# Shaping a nanobody for the 4-fold beta flower protein

Target, the bacterial 4-fold beta flower protein: MAQWLYNSSGQPVAFVSGGDKVFSHSGQFIGRLDKDEVWHGAYKGEVVQGDLFLYKNGKGSTMRGTPGTPGTPGIPGRPGTRGARGLPFGYSDVDLD

Starting nanobody (both chains numbered sequentially): QVQLVESGGGLVQAGGSLRLSCAASGFTISRNTMYWYRQAPGKEREWVAAISSPLVPPRYADSVKGRFTISRDNAKNTVYLQMNSLKPEDTAVYYCNVIRYSISRGLKNYWGQGTQVTVSA

This is the structural model for those sequences.
Amino acid sequence: MAQWLYNSSGQPVAFVSGGDKVFSHSGQFIGRLDKDEVWHGAYKGEVVQGDLFLYKNGKGSTMRGTPGTPGTPGIPGRPGTRGARGLPFGYSDVDLD
Amino acid sequence: QVQLVESGGGLVQAGGSLRLSCAASGFTISRNTMYWYRQAPGKEREWVAAISSPLVPPRYADSVKGRFTISRDNAKNTVYLQMNSLKPEDTAVYYCNVIRYSISRGLKNYWGQGTQVTVSA
């Protein structure tokens, strides 16, 4: 079952597929979850408060081996924007370009 | 492209007030934490204040709490630092700062050119 991740403004920006793979709302692979952190070679961000997708500033100088990129899954229906939760200090929203 | 332009610095007597502005372009300040830093001659750059989304209270360095107020005008994409009860110790170049992250570009740290504040005894 896909889980949607949100930015600090409450917009749905990414989803989790297969419990561990994170894709942008348009299906671009972002990385794999290791606990709450998302990695694809480099740290890509983390899940905060259960479903916020944020980047912890100062975190990510460490590199990991880069596994192969998975195929794009069927994109689940995108939920509507939720209420904003605010951007905690020390974090940045993940801009998906 | 991201740009930050500070203004409003100047010479002021101790006890006086100044209001600094930071005009931002190339991104929307309402979706970012905006920072003020300062650097006095011969010292390291130090954090002064931060403002995030409206739901998160602003934060201040202990040395400026109660005297400085950070605010913003999202329609003008501008951050302000109201500085009251100024002391000679507040003399510094003041910088506006934002940290942004994107998947394709990574973490980018943006600074303005700074505005000089000089507080005379």

All structures and binding effects here come from computer modelling, not measurement.

## Mutant 1

What happens if the nanobody changes serine 52 to isoleucine, leucine 55 to glutamine, isoleucine 99 to threonine and tyrosine 101 to methionine?

Prediction: The modelled interface deteriorates sharply, leaving no reliable arrangement. In the starting design, Ser52 (CDR2) hydrogen-bonds to the target's Leu87 backbone, and Tyr101 (CDR3) rests against target Lys44, Tyr55 and Val94. Losing either could matter, but the four changes cannot be separated.

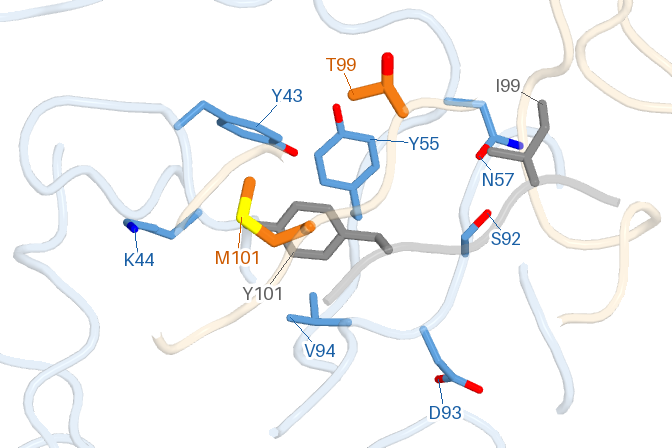
Tyrosine 101 to methionine and isoleucine 99 to threonine, with old side chains gray, new ones orange and target residues, including Lys44 and Tyr55, blue. The close-ups each come from a single predicted structure, whose polar contacts are dashed; the discussion ignores those that don't recur across predictions.

## Mutant 2

What does asparagine 32 to tyrosine do in CDR1?

Prediction: The modelled interface holds level. Asn32 only grazes target Leu87, whereas tyrosine reaches Ser92 and hydrogen-bonds to Asp95, and neighbouring Arg31 forms a salt bridge with target Asp93. However, the nanobody's Thr33 and Ser52 release target Phe89, perhaps cancelling the benefit. The change is dropped.

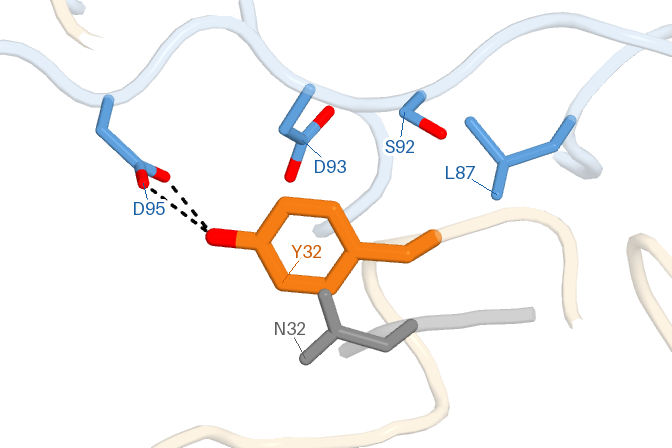
Asparagine 32 to tyrosine, with target Leu87, Ser92 and Asp95.

## Mutant 3

How does tyrosine 101 to proline fare?

Prediction: A large loss is predicted, with no dependable pose. Tyr101 pairs its backbone with that of target Asp95 and hydrogen-bonds to the Lys44 backbone. Proline lacks both a backbone NH and the aromatic side chain, so it probably undermines bonding and packing together.

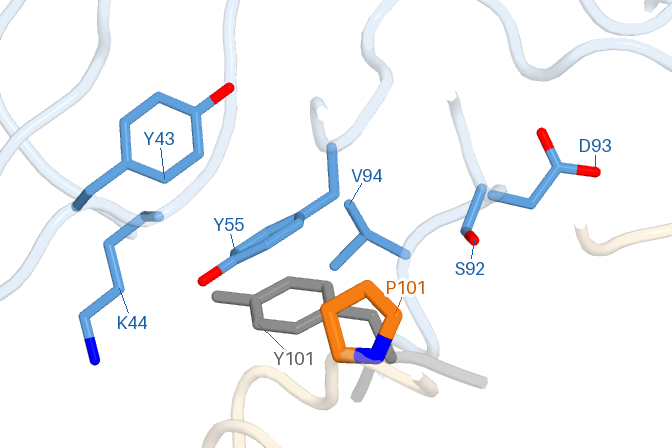
Tyrosine 101 to proline, with target Lys44, Tyr55 and Val94.

## Mutant 4

What about valine 56 to methionine in CDR2?

Prediction: The modelled interface deteriorates badly, and the nanobody cannot be placed with confidence. Val56 sits against target Gly86 and Phe89, where a long, flexible side chain may fit less well than a compact one.

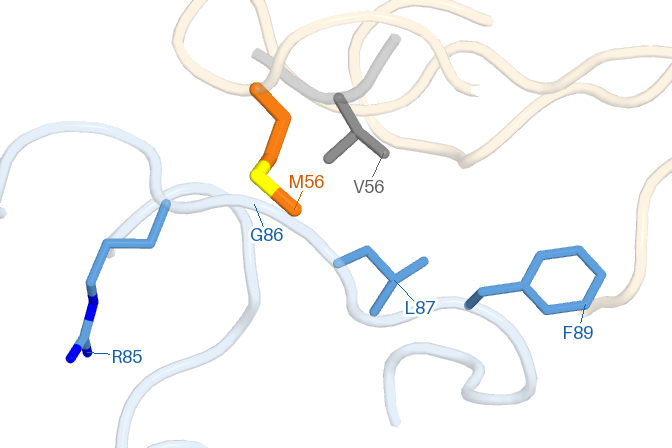
Valine 56 to methionine, with target Gly86 and Phe89.

## Mutant 5

What follows from tyrosine 101 to tryptophan?

Prediction: The result is a large predicted loss and an uncertain pose. Tryptophan is also aromatic, but it is bulkier and has no hydroxyl. The site beside target Lys44, Tyr55 and Val94 seems to need tyrosine's particular shape or hydrogen bonding.

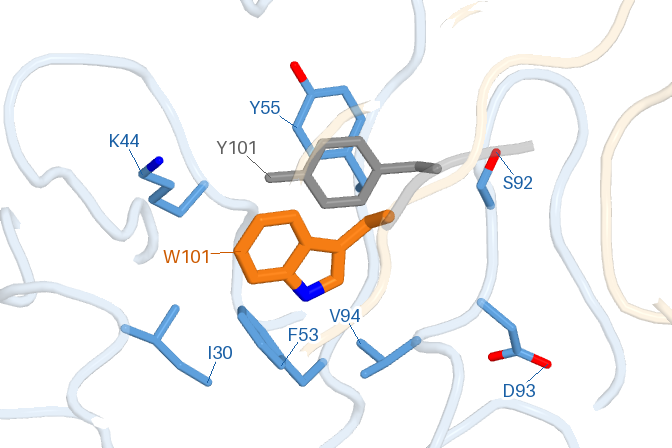
Tyrosine 101 to tryptophan, with target Lys44, Tyr55 and Val94.

## Mutant 6

How does CDR3 respond to isoleucine 103 to methionine?

Prediction: The modelled interface deteriorates greatly, without a trustworthy pose. Ile103 nestles against target Lys44, Val94 and Leu96 and pairs backbones with Asp95. Methionine is hydrophobic too, so the missing branch may be the problem.

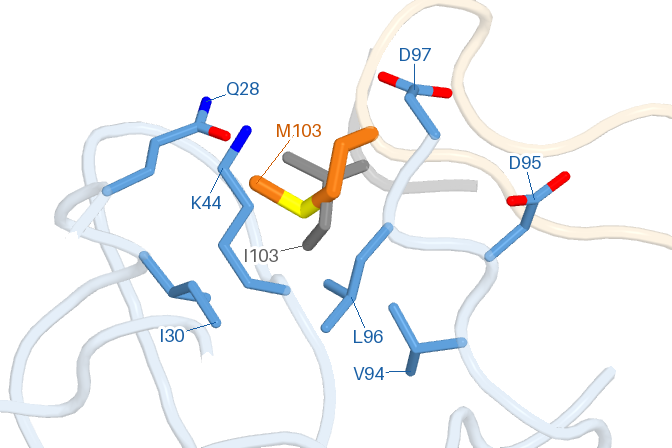
Isoleucine 103 to methionine, with target Lys44, Val94 and Leu96.

## Mutant 7

What is the effect of leucine 107 to glutamate in CDR3?

Prediction: The modelled interface improves, making this the running best. Leucine simply leans on target Tyr55. Glutamate keeps that contact, reaches Asn57 and hydrogen-bonds to Tyr55 and the Gly58 backbone, suggesting that this polar patch rewards an acceptor. The nanobody's Ile99 also settles against target Asn57.

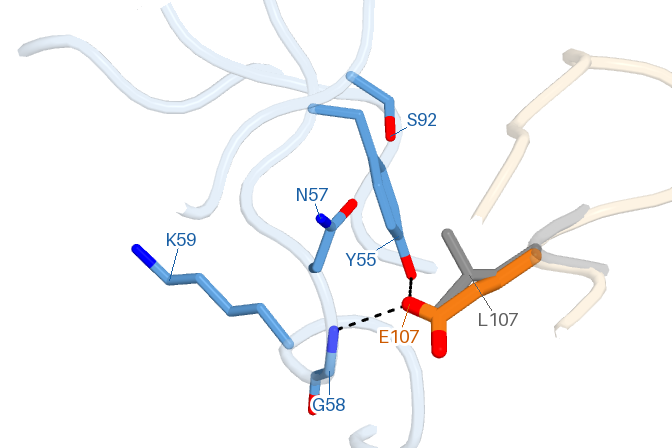
Leucine 107 to glutamate, with target Tyr55, Asn57 and Gly58.

## Mutant 8

With Glu107 in place, what comes of proline 58 to glycine, arginine 59 to serine, arginine 100 to lysine and serine 102 to asparagine?

Prediction: Together they bring a large predicted loss. Asn102 adds hydrogen bonds to target Asp95 and Asp97, and Ser59 still meets Phe89, but the nanobody's Ser104 loses its bond to Asp97 and Glu107 leaves Asn57. These modest shifts do not readily explain so steep a fall.

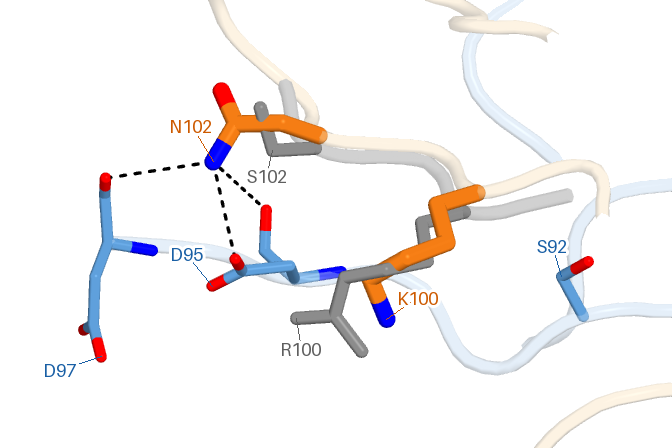
Serine 102 to asparagine and arginine 100 to lysine, with target Ser92, Asp95 and Asp97.

## Mutant 9

What does threonine 33 to asparagine do in CDR1?

Prediction: This is a predicted gain, and Asn33 joins Glu107 in the running best. Threonine packs only against target Phe89. Asparagine also reaches Leu87 and hydrogen-bonds to the backbone of Pro88 and Tyr91, so its amide appears well suited to this loop. The nanobody's Tyr35 gains contact with Phe89, although Ser53 loses its bond to Leu87.

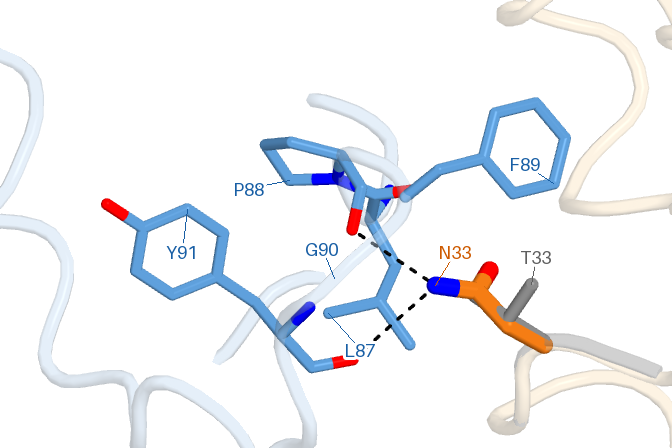
Threonine 33 to asparagine, with target Leu87, Pro88, Phe89 and Tyr91.

## Mutant 10

How do asparagine 32 to tyrosine, tyrosine 35 to phenylalanine, serine 52 to alanine and serine 102 to tryptophan fare together?

Prediction: The modelled interface deteriorates steeply. Tyr32 and Trp102 both meet target Asp95, but Phe35 falls away from Phe89 and Ala52 lacks serine's bond to the Leu87 backbone. The two missing hydroxyls are plausible causes, though neither is tested alone.

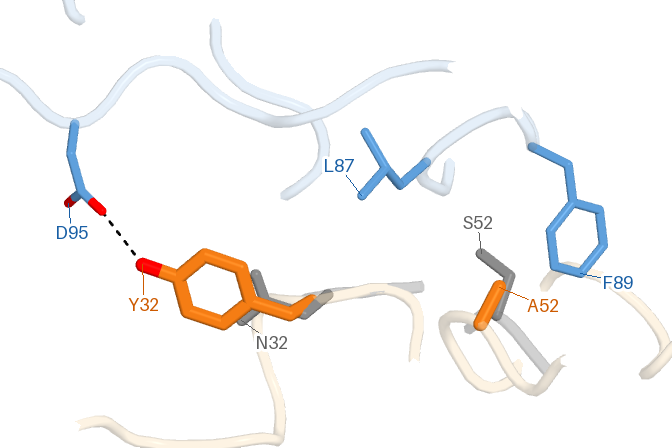
Serine 52 to alanine and asparagine 32 to tyrosine, with target Leu87, Phe89 and Asp95.

## Mutant 11

What about isoleucine 51 to tyrosine, tyrosine 101 to tryptophan, serine 102 to glycine and isoleucine 103 to glutamate?

Prediction: A heavy predicted loss follows, and no convincing complex emerges. Trp101 is already costly alone, and Glu103 would put a charge where isoleucine meets the hydrophobic target residues Val94 and Leu96, near acidic Asp95.

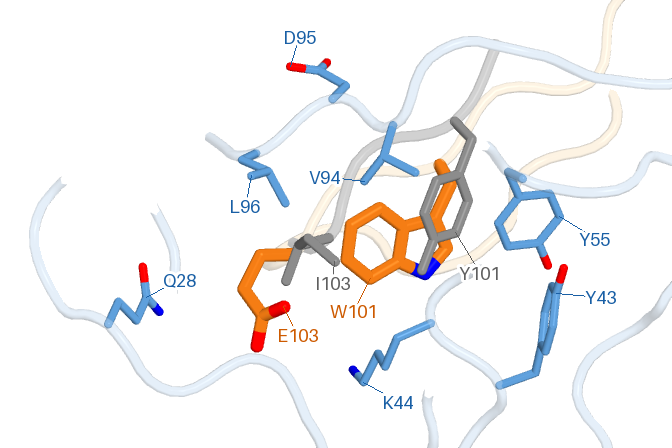
Tyrosine 101 to tryptophan and isoleucine 103 to glutamate, with target Lys44, Val94 and Leu96.

## Mutant 12

What results from valine 56 to aspartate, isoleucine 99 to glutamate, isoleucine 103 to leucine and glutamate 107 to leucine?

Prediction: The modelled interface deteriorates severely, and its geometry is uncertain. Charges replace hydrophobic side chains beside target Phe89 and Asn57, while Leu107 forfeits glutamate's hydrogen bonds. The effect of Leu103 cannot be read from this mixture.

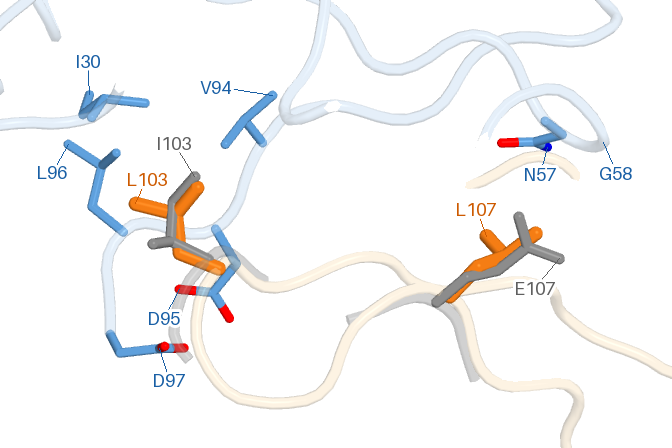
Isoleucine 103 to leucine and glutamate 107 to leucine, with target Asn57, Gly58, Val94 and Leu96.

## Mutant 13

How does isoleucine 99 to proline behave?

Prediction: The modelled interface is essentially unchanged. Like isoleucine, proline touches target Asn57 and makes a backbone hydrogen bond to Ser92, which probably explains the tolerance. The running best keeps Ile99.

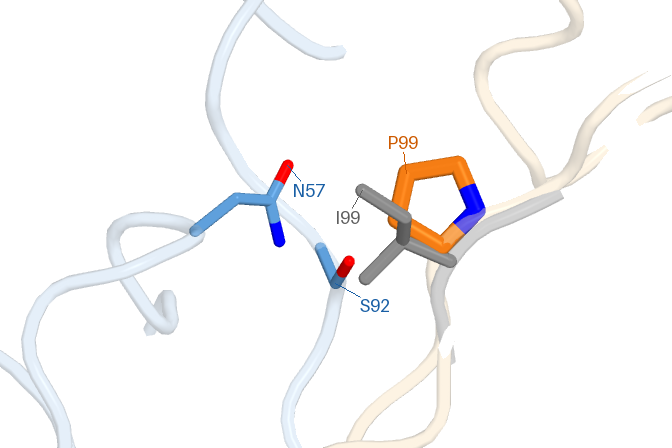
Isoleucine 99 to proline, with target Asn57 and Ser92.

## Mutant 14

And proline 54 to glycine in CDR2?

Prediction: Neither a gain nor a loss is predicted, and the change is set aside. Proline has no lasting target contact, and glycine merely brushes target Gly86. In an apparently even trade, the nanobody's Ser53 regains its bond to Leu87 while Leu55 and Val56 lose packing along target Ala84 to Gly86.

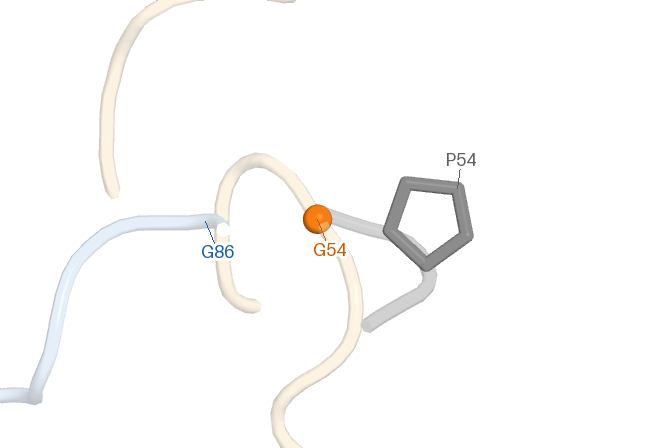
Proline 54 to glycine near target Gly86, with the old binder laid onto the new pose.

## Mutant 15

What do isoleucine 51 to threonine, leucine 55 to phenylalanine, arginine 100 to proline and tyrosine 101 to alanine do?

Prediction: They produce a large predicted loss. Positions 55, 100 and 101 disengage, giving up Arg100's salt bridge with target Asp95, and Ile103 slips off target Lys44 and Val94. Removing Tyr101 is a likely contributor, given the earlier single changes there.

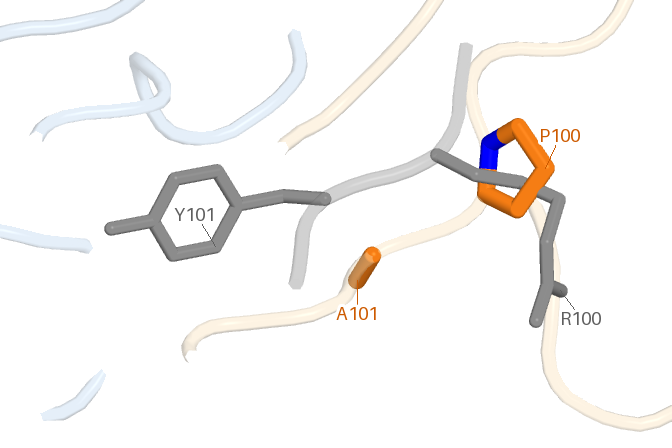
Tyrosine 101 to alanine and arginine 100 to proline, with the old binder laid onto the new pose and no target residue close enough to draw.

## Mutant 16

What happens with arginine 31 to threonine, proline 54 to glycine, isoleucine 99 to proline and isoleucine 103 to leucine?

Prediction: The modelled interface improves, and all four enter the running best. Leu103 keeps isoleucine's contacts and adds target Ile30, while Thr31, like arginine, only skims the target. Ser53 bonds to target Leu87 again, though Asn33 and Tyr35 stop packing on Phe89 and Asn33 releases Tyr91. Gly54 and Pro99 are each neutral alone, so Leu103's fuller packing is a plausible but unproven explanation.

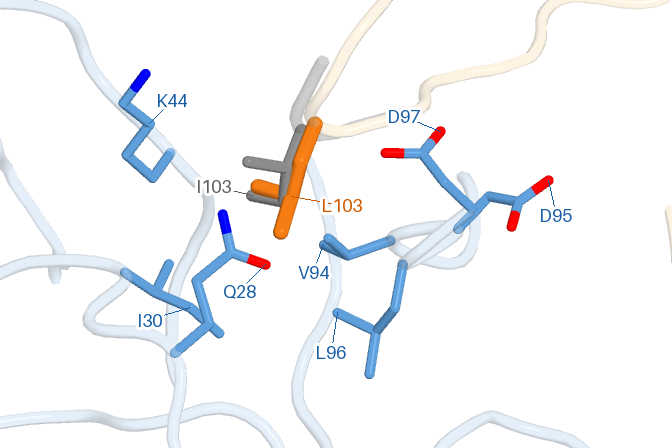
Isoleucine 103 to leucine, with target Ile30, Lys44, Val94 and Leu96.

## Mutant 17

How does CDR2 respond to isoleucine 51 to arginine, serine 52 to aspartate, serine 53 to aspartate and glycine 54 to isoleucine?

Prediction: The modelled interface deteriorates markedly. Both serines' bonds to the target's Leu87 backbone disappear, and Val56 leaves target Phe89. Aspartate normally cannot donate a side-chain hydrogen bond as serine does, which may account for part of the loss.

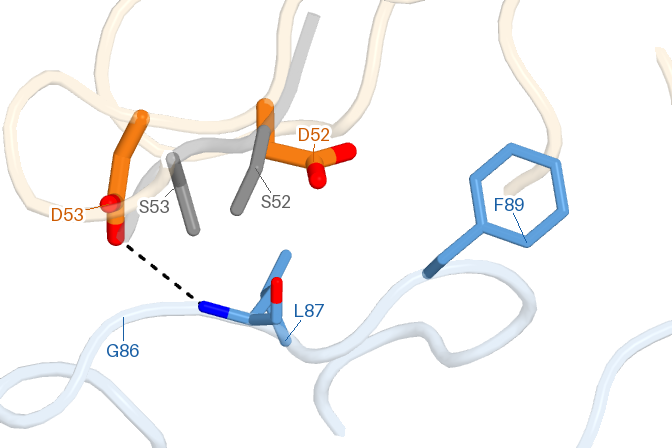
Serine 52 to aspartate and serine 53 to aspartate, with target Gly86, Leu87 and Phe89.

## What does this target want from a binder?

The best design overall is mutant 16, a large predicted gain over the start, with a confidently modelled interface. It carries Thr31, Asn33, Gly54, Pro99, Leu103 and Glu107.

Final sequence: QVQLVESGGGLVQAGGSLRLSCAASGFTISTNNMYWYRQAPGKEREWVAAISSGLVPPRYADSVKGRFTISRDNAKNTVYLQMNSLKPEDTAVYYCNVPRYSLSRGEKNYWGQGTQVTVSA

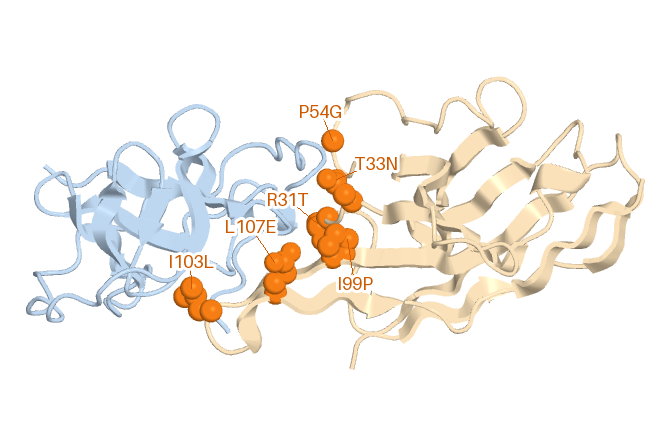
The final complex, with the target pale blue, the binder pale orange and side chains that differ from the start as orange spheres.

In CDR3, the predictions favor tyrosine at 101 against target Lys44, Tyr55 and Val94, and a branched hydrophobic residue at 103 against Val94 and Leu96. Both positions pair backbones with target Asp95. Glutamate suits 107, where it bonds to target Tyr55 and Gly58.

At the target's Leu87 to Gly90 loop, the predictions favor small polar partners for the backbone: asparagine at 33 and serines at 52 and 53. Compact Val56 helps Ala50 and Arg59 surround target Phe89.

They argue against replacing Tyr101, even with tryptophan, and against methionine at 56 or 103. Acidic residues at 52, 53, 56, 99 or 103 also look risky, though these appear only alongside other changes.